Target, a protein-disulfide reductase from Rhabditina: MDLFVGKPLLGPDGTGCDAKSALEGKMIALYFSAMWCPSCRQFTPKLGRFYKELKESGKNFEIVLVSRDREDEDLKEYLTEHCGGWLAIPFGDGRIQEFLAKYEVPTIPALKVLKDDGSILVADARNQVQEKGRDDPVKLFEEWQALLSK

Starting minibinder: QLLIDLPDSEEQAVLREAFTIVMRRRGFSEAHIQEVTSSKNLNSYPQAGLFARLGYSPEEMQELIDEVYNLAKRIVEERNQ

The predicted pose of the binder on its target:
Amino acid sequence: MDLFVGKPLLGPDGTGCDAKSALEGKMIALYFSAMWCPSCRQFTPKLGRFYKELKESGKNFEIVLVSRDREDEDLKEYLTEHCGGWLAIPFGDGRIQEFLAKYEVPTIPALKVLKDDGSILVADARNQVQEKGRDDPVKLFEEWQALLSK
Amino acid sequence: QLLIDLPDSEEQAVLREAFTIVMRRRGFSEAHIQEVTSSKNLNSYPQAGLFARLGYSPEEMQELIDEVYNLAKRIVEERNQ
């Protein structure tokens, strides 16, 4: 199952991008969040530093924002001004509600690391990034990669 | 934003204070407040288990979390004045 086939994503500048080329060969995490959410505003910079460290270390990791913002302008401002340079599902796209239900996300922020088939690899990735992502982000990512071989 | 700049131990202290104030204002018992605030990582949402046992909806839980973090930000802002 390919969750992103045939529908565009937003790039970090808020413009459309091809999902296949942006995500190919990468471990994908869904980030359920919103600009209006105070705890999200506290967590997003921490996730941004984690993401940046992985990119600078050459790790094939990508984050897709699943925004609960209530307007297109808010989603785009959050993505472009306050997120860490990752992708997003466009505002009004049915996948936002579909993924909230599929991955059982009752509260935000939530971070779900996926297997290639779209099933969950790491359900509590927000807690792991919070607790372990600052000191040794590469080690945490490699722990996630090791789960794929089991 | 200023909350995010604190060292981890100071962030936890501010969150513990904010959880205590908000939960007390909302009528939680001191035992329930201590159950939540004794967690060493308040960003892990330790209140989730308590709220499930008490029958709170996801929306009610999100509202409490939002209030706690808004108060935490105000506490930090007032300390810098």

All structures and binding outcomes here are computed predictions, not measurements.

## Trial 1: Glu11Gln, Asn41His, Tyr69Gln

With binder mutations Glu11Gln, Asn41His and Tyr69Gln, predicted affinity is sharply down. In the starting design, Glu11 pairs with target Lys46 and hydrogen-bonds to target Gln42, Asn41 hydrogen-bonds to target Glu131, and Tyr69 lies against target Pro38, Ser39 and Gln42. The variant cannot be placed reliably. Losing a charge or an aromatic ring could each matter, but their effects are not separable. The starting design remains the running best.

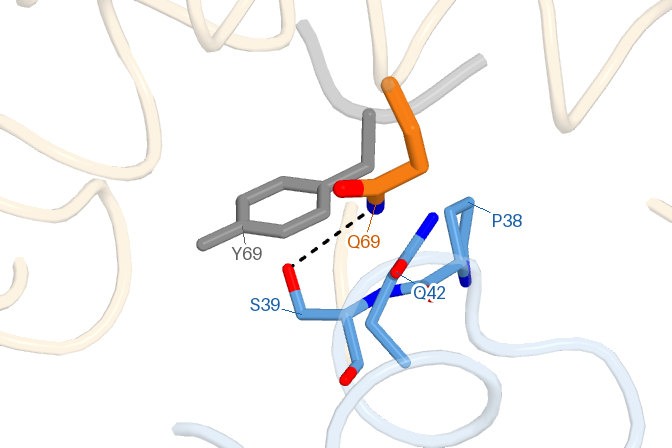
Tyr69Gln beside target Pro38, Ser39 and Gln42, with the old side chain gray, the new one orange and target residues blue. In every panel, a dashed line is a polar contact in that particular model; the discussion ignores those that don't recur across predictions.

## Trial 2: Asn43Asp

Benchmarked against the running best, the Asn43Asp variant ranks higher for predicted binding. Binder loop residue Asn43 touches target Gln130 and makes a backbone hydrogen bond with target Arg126. Aspartate, similar in size but negative, instead forms a salt bridge with that arginine. This pairing plausibly outweighs binder Tyr45 losing its contacts with target Ser39, Pro109 and Arg126. Asn43Asp is carried forward.

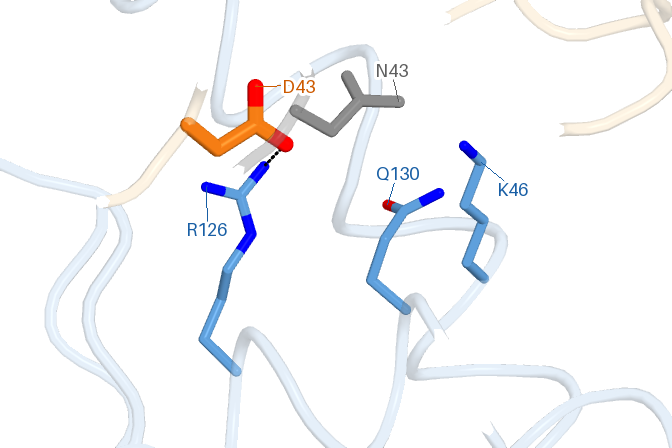
Asn43Asp with target Lys46, Arg126 and Gln130.

## Trial 3: Asn41Asp

In the Asn41Asp variant, the modelled interaction with the target weakens. The binder loop loses its hydrogen bond to target Glu131, and Asp41 finds no lasting partner. A carboxylate cannot donate a hydrogen bond as the amide does, so the cost may come from losing a contact without replacing it. Asn41 stays.

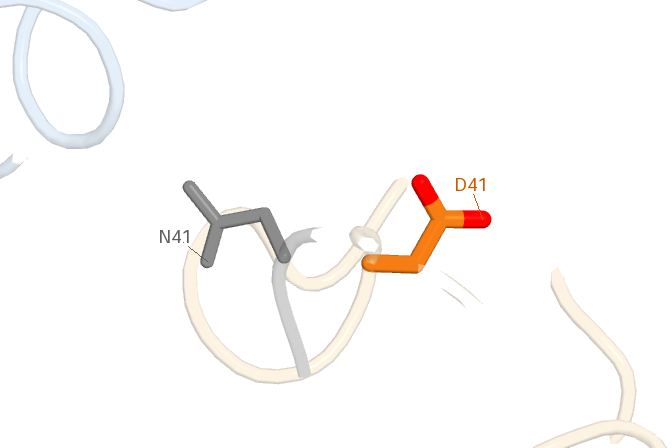
Asn41Asp, with the old binder overlaid on the new pose and no target residue near enough to draw.

## Trial 4: Leu3Phe, His32Gln, Ser38Gly

Relative to the running best, the combination of Leu3Phe, His32Gln and Ser38Gly is predicted to bind far worse. Binder Leu3 contacts target Gln42, while His32 and Ser38, in the binder's second helix, have no stable target contacts. Glycine could loosen that helix, but there is no dependable bound structure to show the cause. None is kept.

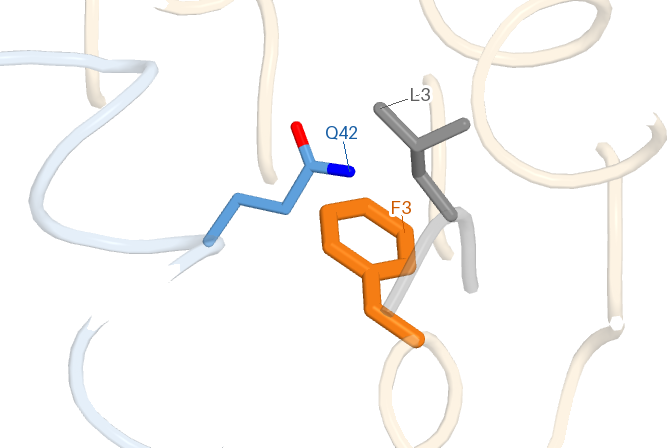
Leu3Phe beside target Gln42.

## Trial 5: Tyr69Thr

Introduced into the running best, Tyr69Thr produces a large loss in predicted binding. From the binder's fourth helix, tyrosine spans target Pro38, Ser39 and Gln42; with threonine, no convincing complex emerges. The short, branched side chain probably cannot cover the same surface, and it is also less suited to a helix. Tyr69 stays.

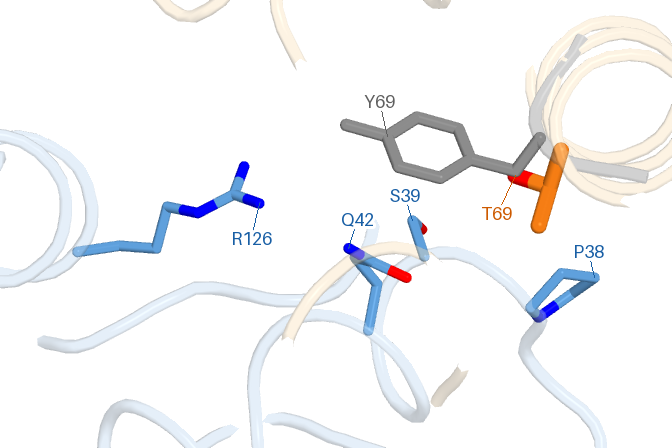
Tyr69Thr overlaid on the earlier pose, with target Pro38, Ser39, Gln42 and Arg126.

## Trial 6: Leu3Phe, His32Gln, Asn70Leu

The complex with the Leu3Phe, His32Gln and Asn70Leu variant is predicted to be tighter than with the running best. Binder Phe3 keeps leucine's contacts with target Gln42 and also reaches target Pro38 and Arg41. Leu70 offers that proline a nonpolar surface in place of an amide, while Gln32 stays off the interface. Binder Leu2 now settles against target Gln42, Pro45 and Lys46, taking over the Pro45 contact from binder Ile4.

Broader hydrophobic packing is a likely explanation, though no single mutation can be credited. Suspicion for trial 4 now falls on Ser38Gly, with the caveat that position 70 also differs. All three mutations are carried forward.

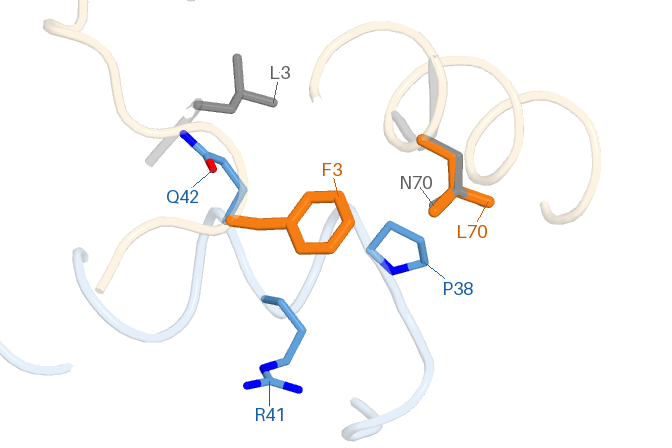
Leu3Phe and Asn70Leu with target Pro38, Arg41 and Gln42, the old binder overlaid on the new pose.

## Trial 7: Phe3His, Glu11Arg, Gln47Leu

With Phe3His, Glu11Arg and Gln47Leu, predicted affinity drops steeply. The binder's placement is uncertain, leaving only the old contacts as clues. Histidine makes the ring beside target Pro38 more polar, arginine puts a like charge near target Lys46, and leucine cannot reproduce Gln47's hydrogen bond to target Thr107. Any of these could contribute, and all are dropped.

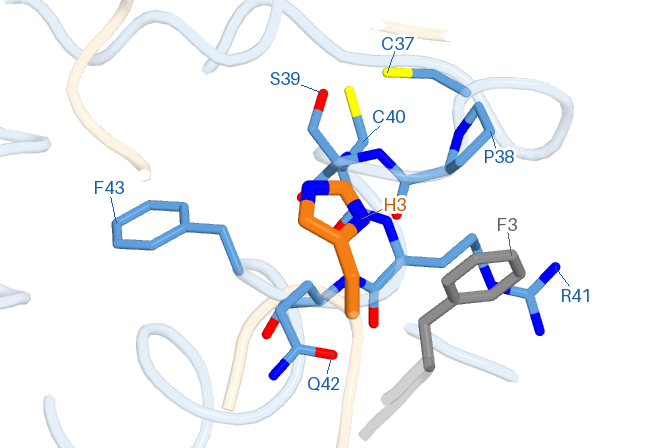
Phe3His overlaid on the earlier pose, with target residues Cys37 through Phe43.

## Trial 8: Phe3Leu, Asp43Asn, Tyr69Phe

Benchmarked against the running best, the Phe3Leu, Asp43Asn and Tyr69Phe variant ranks far lower for predicted binding. Binder Leu3 touches only target Gln42, and Leu2 loses its packing, although Ile4 picks up target Pro45 and Lys46. Phe69 retains tyrosine's partners. Asn43 matches the contacts of Asp43, whose salt bridge is absent from the current running best's model. Poorer packing near the binder's N-terminus may explain the loss, but the missing charge or hydroxyl could also count. None is kept.

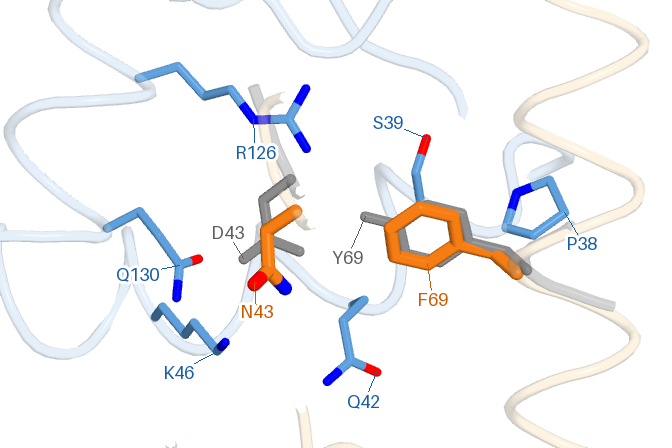
Tyr69Phe and Asp43Asn with target Pro38, Ser39, Gln42, Lys46, Arg126 and Gln130.

## Trial 9: Asn41Asp

In the Asn41Asp variant of the current running best, the modelled interaction is roughly preserved. The hydrogen bond to target Glu131 disappears, as in trial 3, but now Asp41 touches target Asn127 and binder Asp43 regains its salt bridge with target Arg126. These contacts may offset the loss. With no clear gain, Asn41 stays.

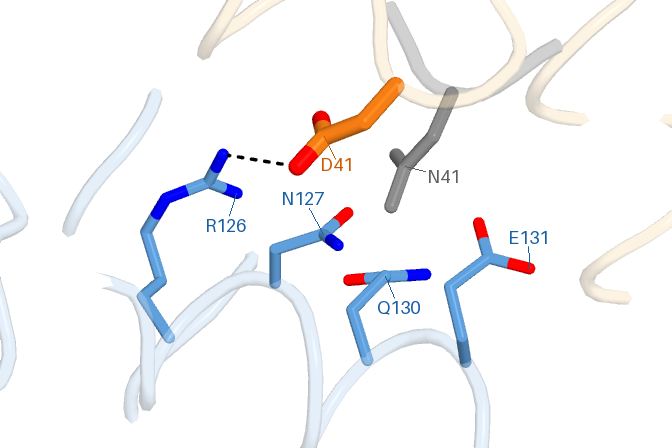
Asn41Asp with target Arg126, Asn127, Gln130 and Glu131.

## Trial 10: Leu2Gln, Phe3Tyr, Asp43Arg

Relative to the running best, the combination of Leu2Gln, Phe3Tyr and Asp43Arg is expected to bind much worse. No trustworthy pose results. The first two mutations add polar groups where the binder rests around target Gln42, and the third brings a positive charge toward target Arg126. Weaker packing and repulsion are both plausible. The set is discarded.

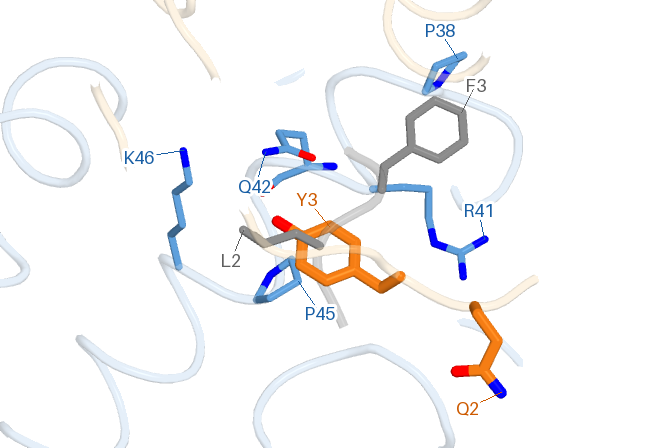
Leu2Gln and Phe3Tyr overlaid on the earlier pose, with target Pro38, Arg41, Gln42, Pro45 and Lys46.

## Trial 11: Gln62Asp

Introduced into the running best, Gln62Asp causes a large loss in computed binding. Gln62, on the binder's fourth helix, sits against target Trp36 and Thr107 and hydrogen-bonds to the backbone of target Ile108. The variant has no well-defined binding mode. Aspartate is probably too short to reach that backbone, and its charge would be costly to shield from water. Gln62 stays.

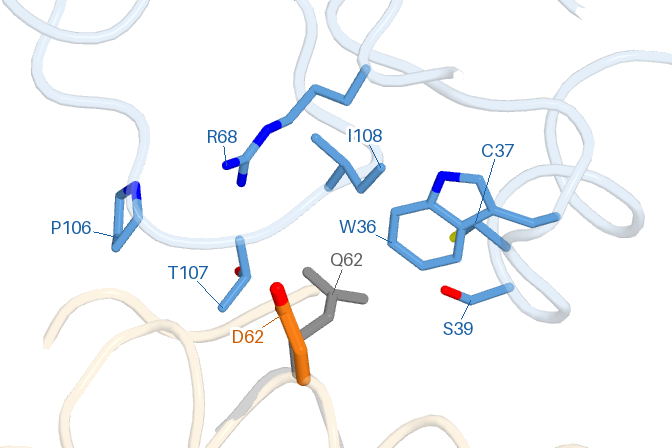
Gln62Asp overlaid on the earlier pose, with target residues including Trp36, Thr107 and Ile108.

## Trial 12: Lys73Glu

The complex with the Lys73Glu variant is predicted to be much looser than with the running best. Binder Lys73, in the fourth helix, has no regular target partner, whereas glutamate forms a salt bridge with target Arg41. The pose shifts: binder Tyr45 gains target Ser39 and Arg126, but Leu2 leaves target Gln42, Pro45 and Lys46. The new charge pair seems to come at the expense of more valuable packing. Lys73 stays.

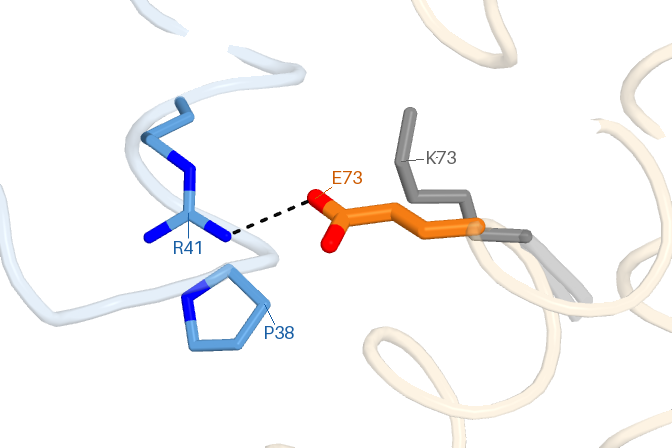
Lys73Glu with target Pro38 and Arg41.

## Trial 13: Gln47Met, Met61Gln, Leu71Glu

With Gln47Met, Met61Gln and Leu71Glu, predicted affinity is up. In the binder's third helix, Met47 gives up glutamine's contacts with target Pro106 and Thr107. In the fourth, Gln61 touches target Thr107 as methionine does, and position 71 remains off the interface. These local contacts do not explain the gain.

The benefit may be indirect: binder Asp43 trades its backbone hydrogen bond with target Arg126 for a salt bridge, and binder Ser44 moves its hydrogen bond from target Asn127 to the same arginine. All three mutations are carried forward together.

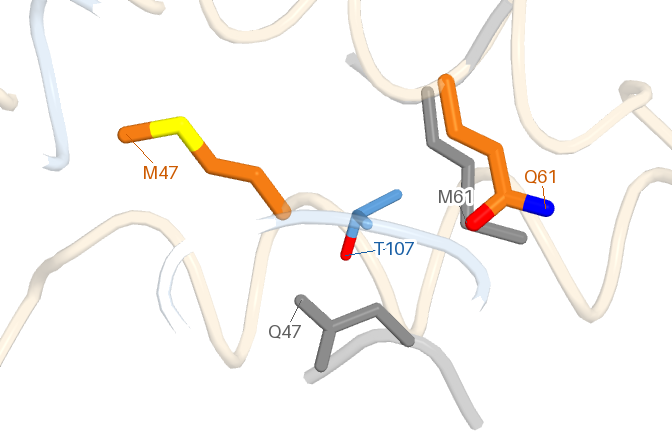
Gln47Met and Met61Gln with target Thr107, the old binder overlaid on the new pose.

## Trial 14: Phe3Ile, Asp8Asn, Asp66Lys

Benchmarked against the running best, the Phe3Ile, Asp8Asn and Asp66Lys variant ranks far lower for predicted binding. Binder Phe3 and Asp66 both normally touch target Pro38, and Asp8 pairs with target Arg134. The mutations remove a ring, neutralize one charge and reverse another. Without a reliable complex, the cause is unresolved. None is kept.

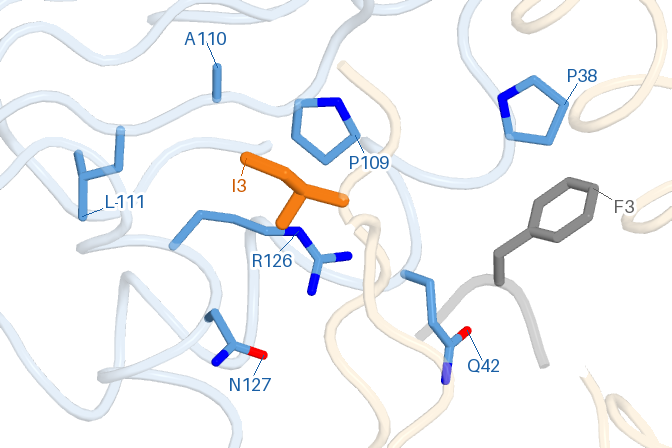
Phe3Ile overlaid on the earlier pose, with target residues including Pro38, Gln42, Pro109 and Arg126.

## Trial 15: Leu2Lys

In the Leu2Lys variant, the modelled interaction is weaker. Leucine's packing against target Gln42, Pro45 and Lys46 is lost, and lysine makes no persistent contact. Binder Phe3 also slips off target Pro38 and Arg41. A positive side chain likely fits poorly beside a proline and another lysine, unsettling the neighboring loop residues too. Leu2 stays.

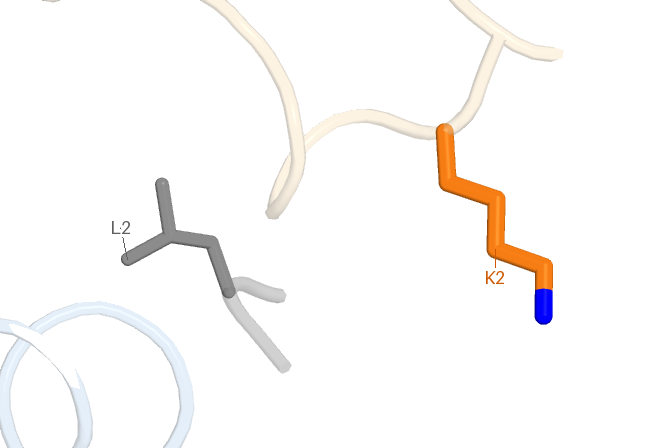
Leu2Lys, with the old binder overlaid on the new pose and no target residue within drawing range.

## Trial 16: Ile4Arg, Glu11His, Tyr69Val

Relative to the running best, the combination of Ile4Arg, Glu11His and Tyr69Val is predicted to bind far worse. All three original residues contact target Gln42, and the variant finds no clear position on the target. Valine resembles the threonine of trial 5 in shape, so it may be enough to explain the loss, though the other mutations also make the surface facing target Lys46 less negative. All are dropped.

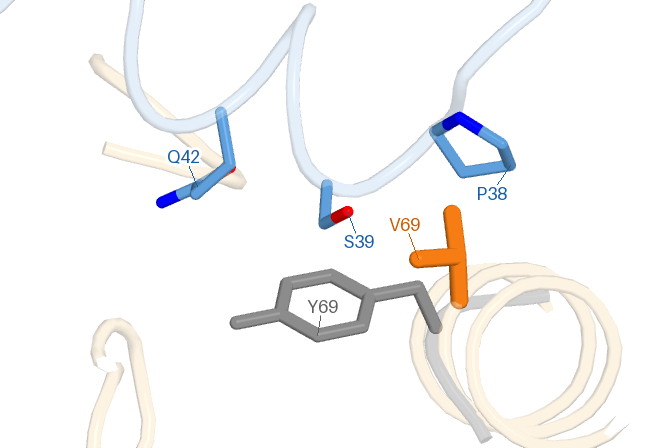
Tyr69Val overlaid on the earlier pose, with target Pro38, Ser39 and Gln42.

## Trial 17: Leu2Val, Glu11Met, Ser44Lys

Introduced into the running best, Leu2Val, Glu11Met and Ser44Lys produce a large loss in predicted binding. The bound arrangement is too uncertain to read. Valine may fall short of target Pro45, methionine cannot form a salt bridge with target Lys46, and lysine may repel target Arg126, to which serine hydrogen-bonds. The running best is unchanged.

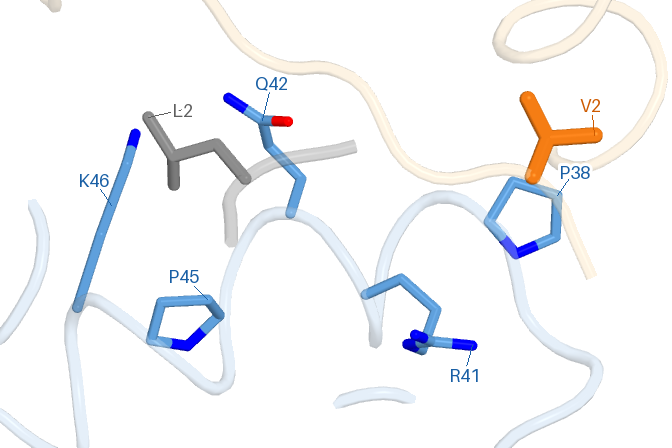
Leu2Val overlaid on the earlier pose, with target Pro38, Arg41, Gln42, Pro45 and Lys46.

## Final design

The overall best comes from trial 13 and is predicted to bind far better than the start, with a confidently modelled interface. It carries Leu3Phe, His32Gln, Asn43Asp, Gln47Met, Met61Gln, Asn70Leu and Leu71Glu.

Final sequence: QLFIDLPDSEEQAVLREAFTIVMRRRGFSEAQIQEVTSSKNLDSYPMAGLFARLGYSPEEQQELIDEVYLEAKRIVEERNQ

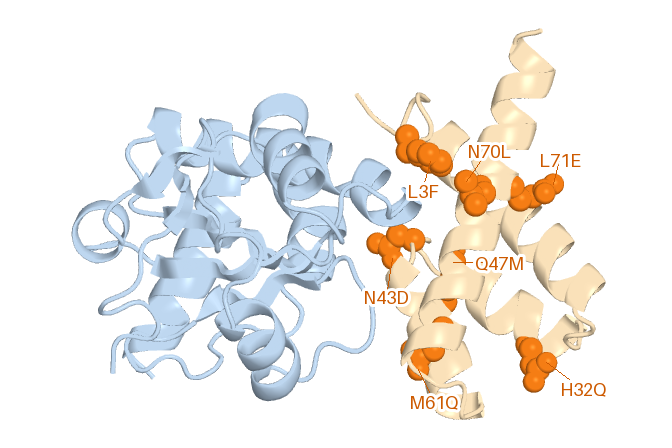
The final complex, with the target pale blue, the binder pale orange and side chains that differ from the start as orange spheres.

## What this target wants

The predictions favor broad nonpolar and aromatic coverage of the target helix from Pro38 to Lys46, supplied by binder Leu2, Phe3, Ile4, Tyr69 and Leu70. They also favor a long, neutral amide at binder position 62, reaching the backbone of target Ile108. Single mutations support Leu2, Gln62 and Tyr69; evidence for the others comes from contacts and combined changes.

Around this packing, the favored design meets target positive charges with acids: binder Asp43 for Arg126, Glu11 for Lys46 and Asp8 for Arg134. Only Asp43 is tested alone, and its salt bridge varies between models. Binder Ser44 adds a hydrogen bond to the same arginine, and asparagine at binder position 41 does at least as well as aspartate.

On the binder, the predictions argue against lysine at position 2, a short acid at 62 and a small branched residue at 69. Less directly, they discourage removing Glu11 or placing positive charges near target Lys46 and Arg126. They also disfavor glutamate at binder position 73, where an added salt bridge comes with a shifted pose and the loss of Leu2's packing.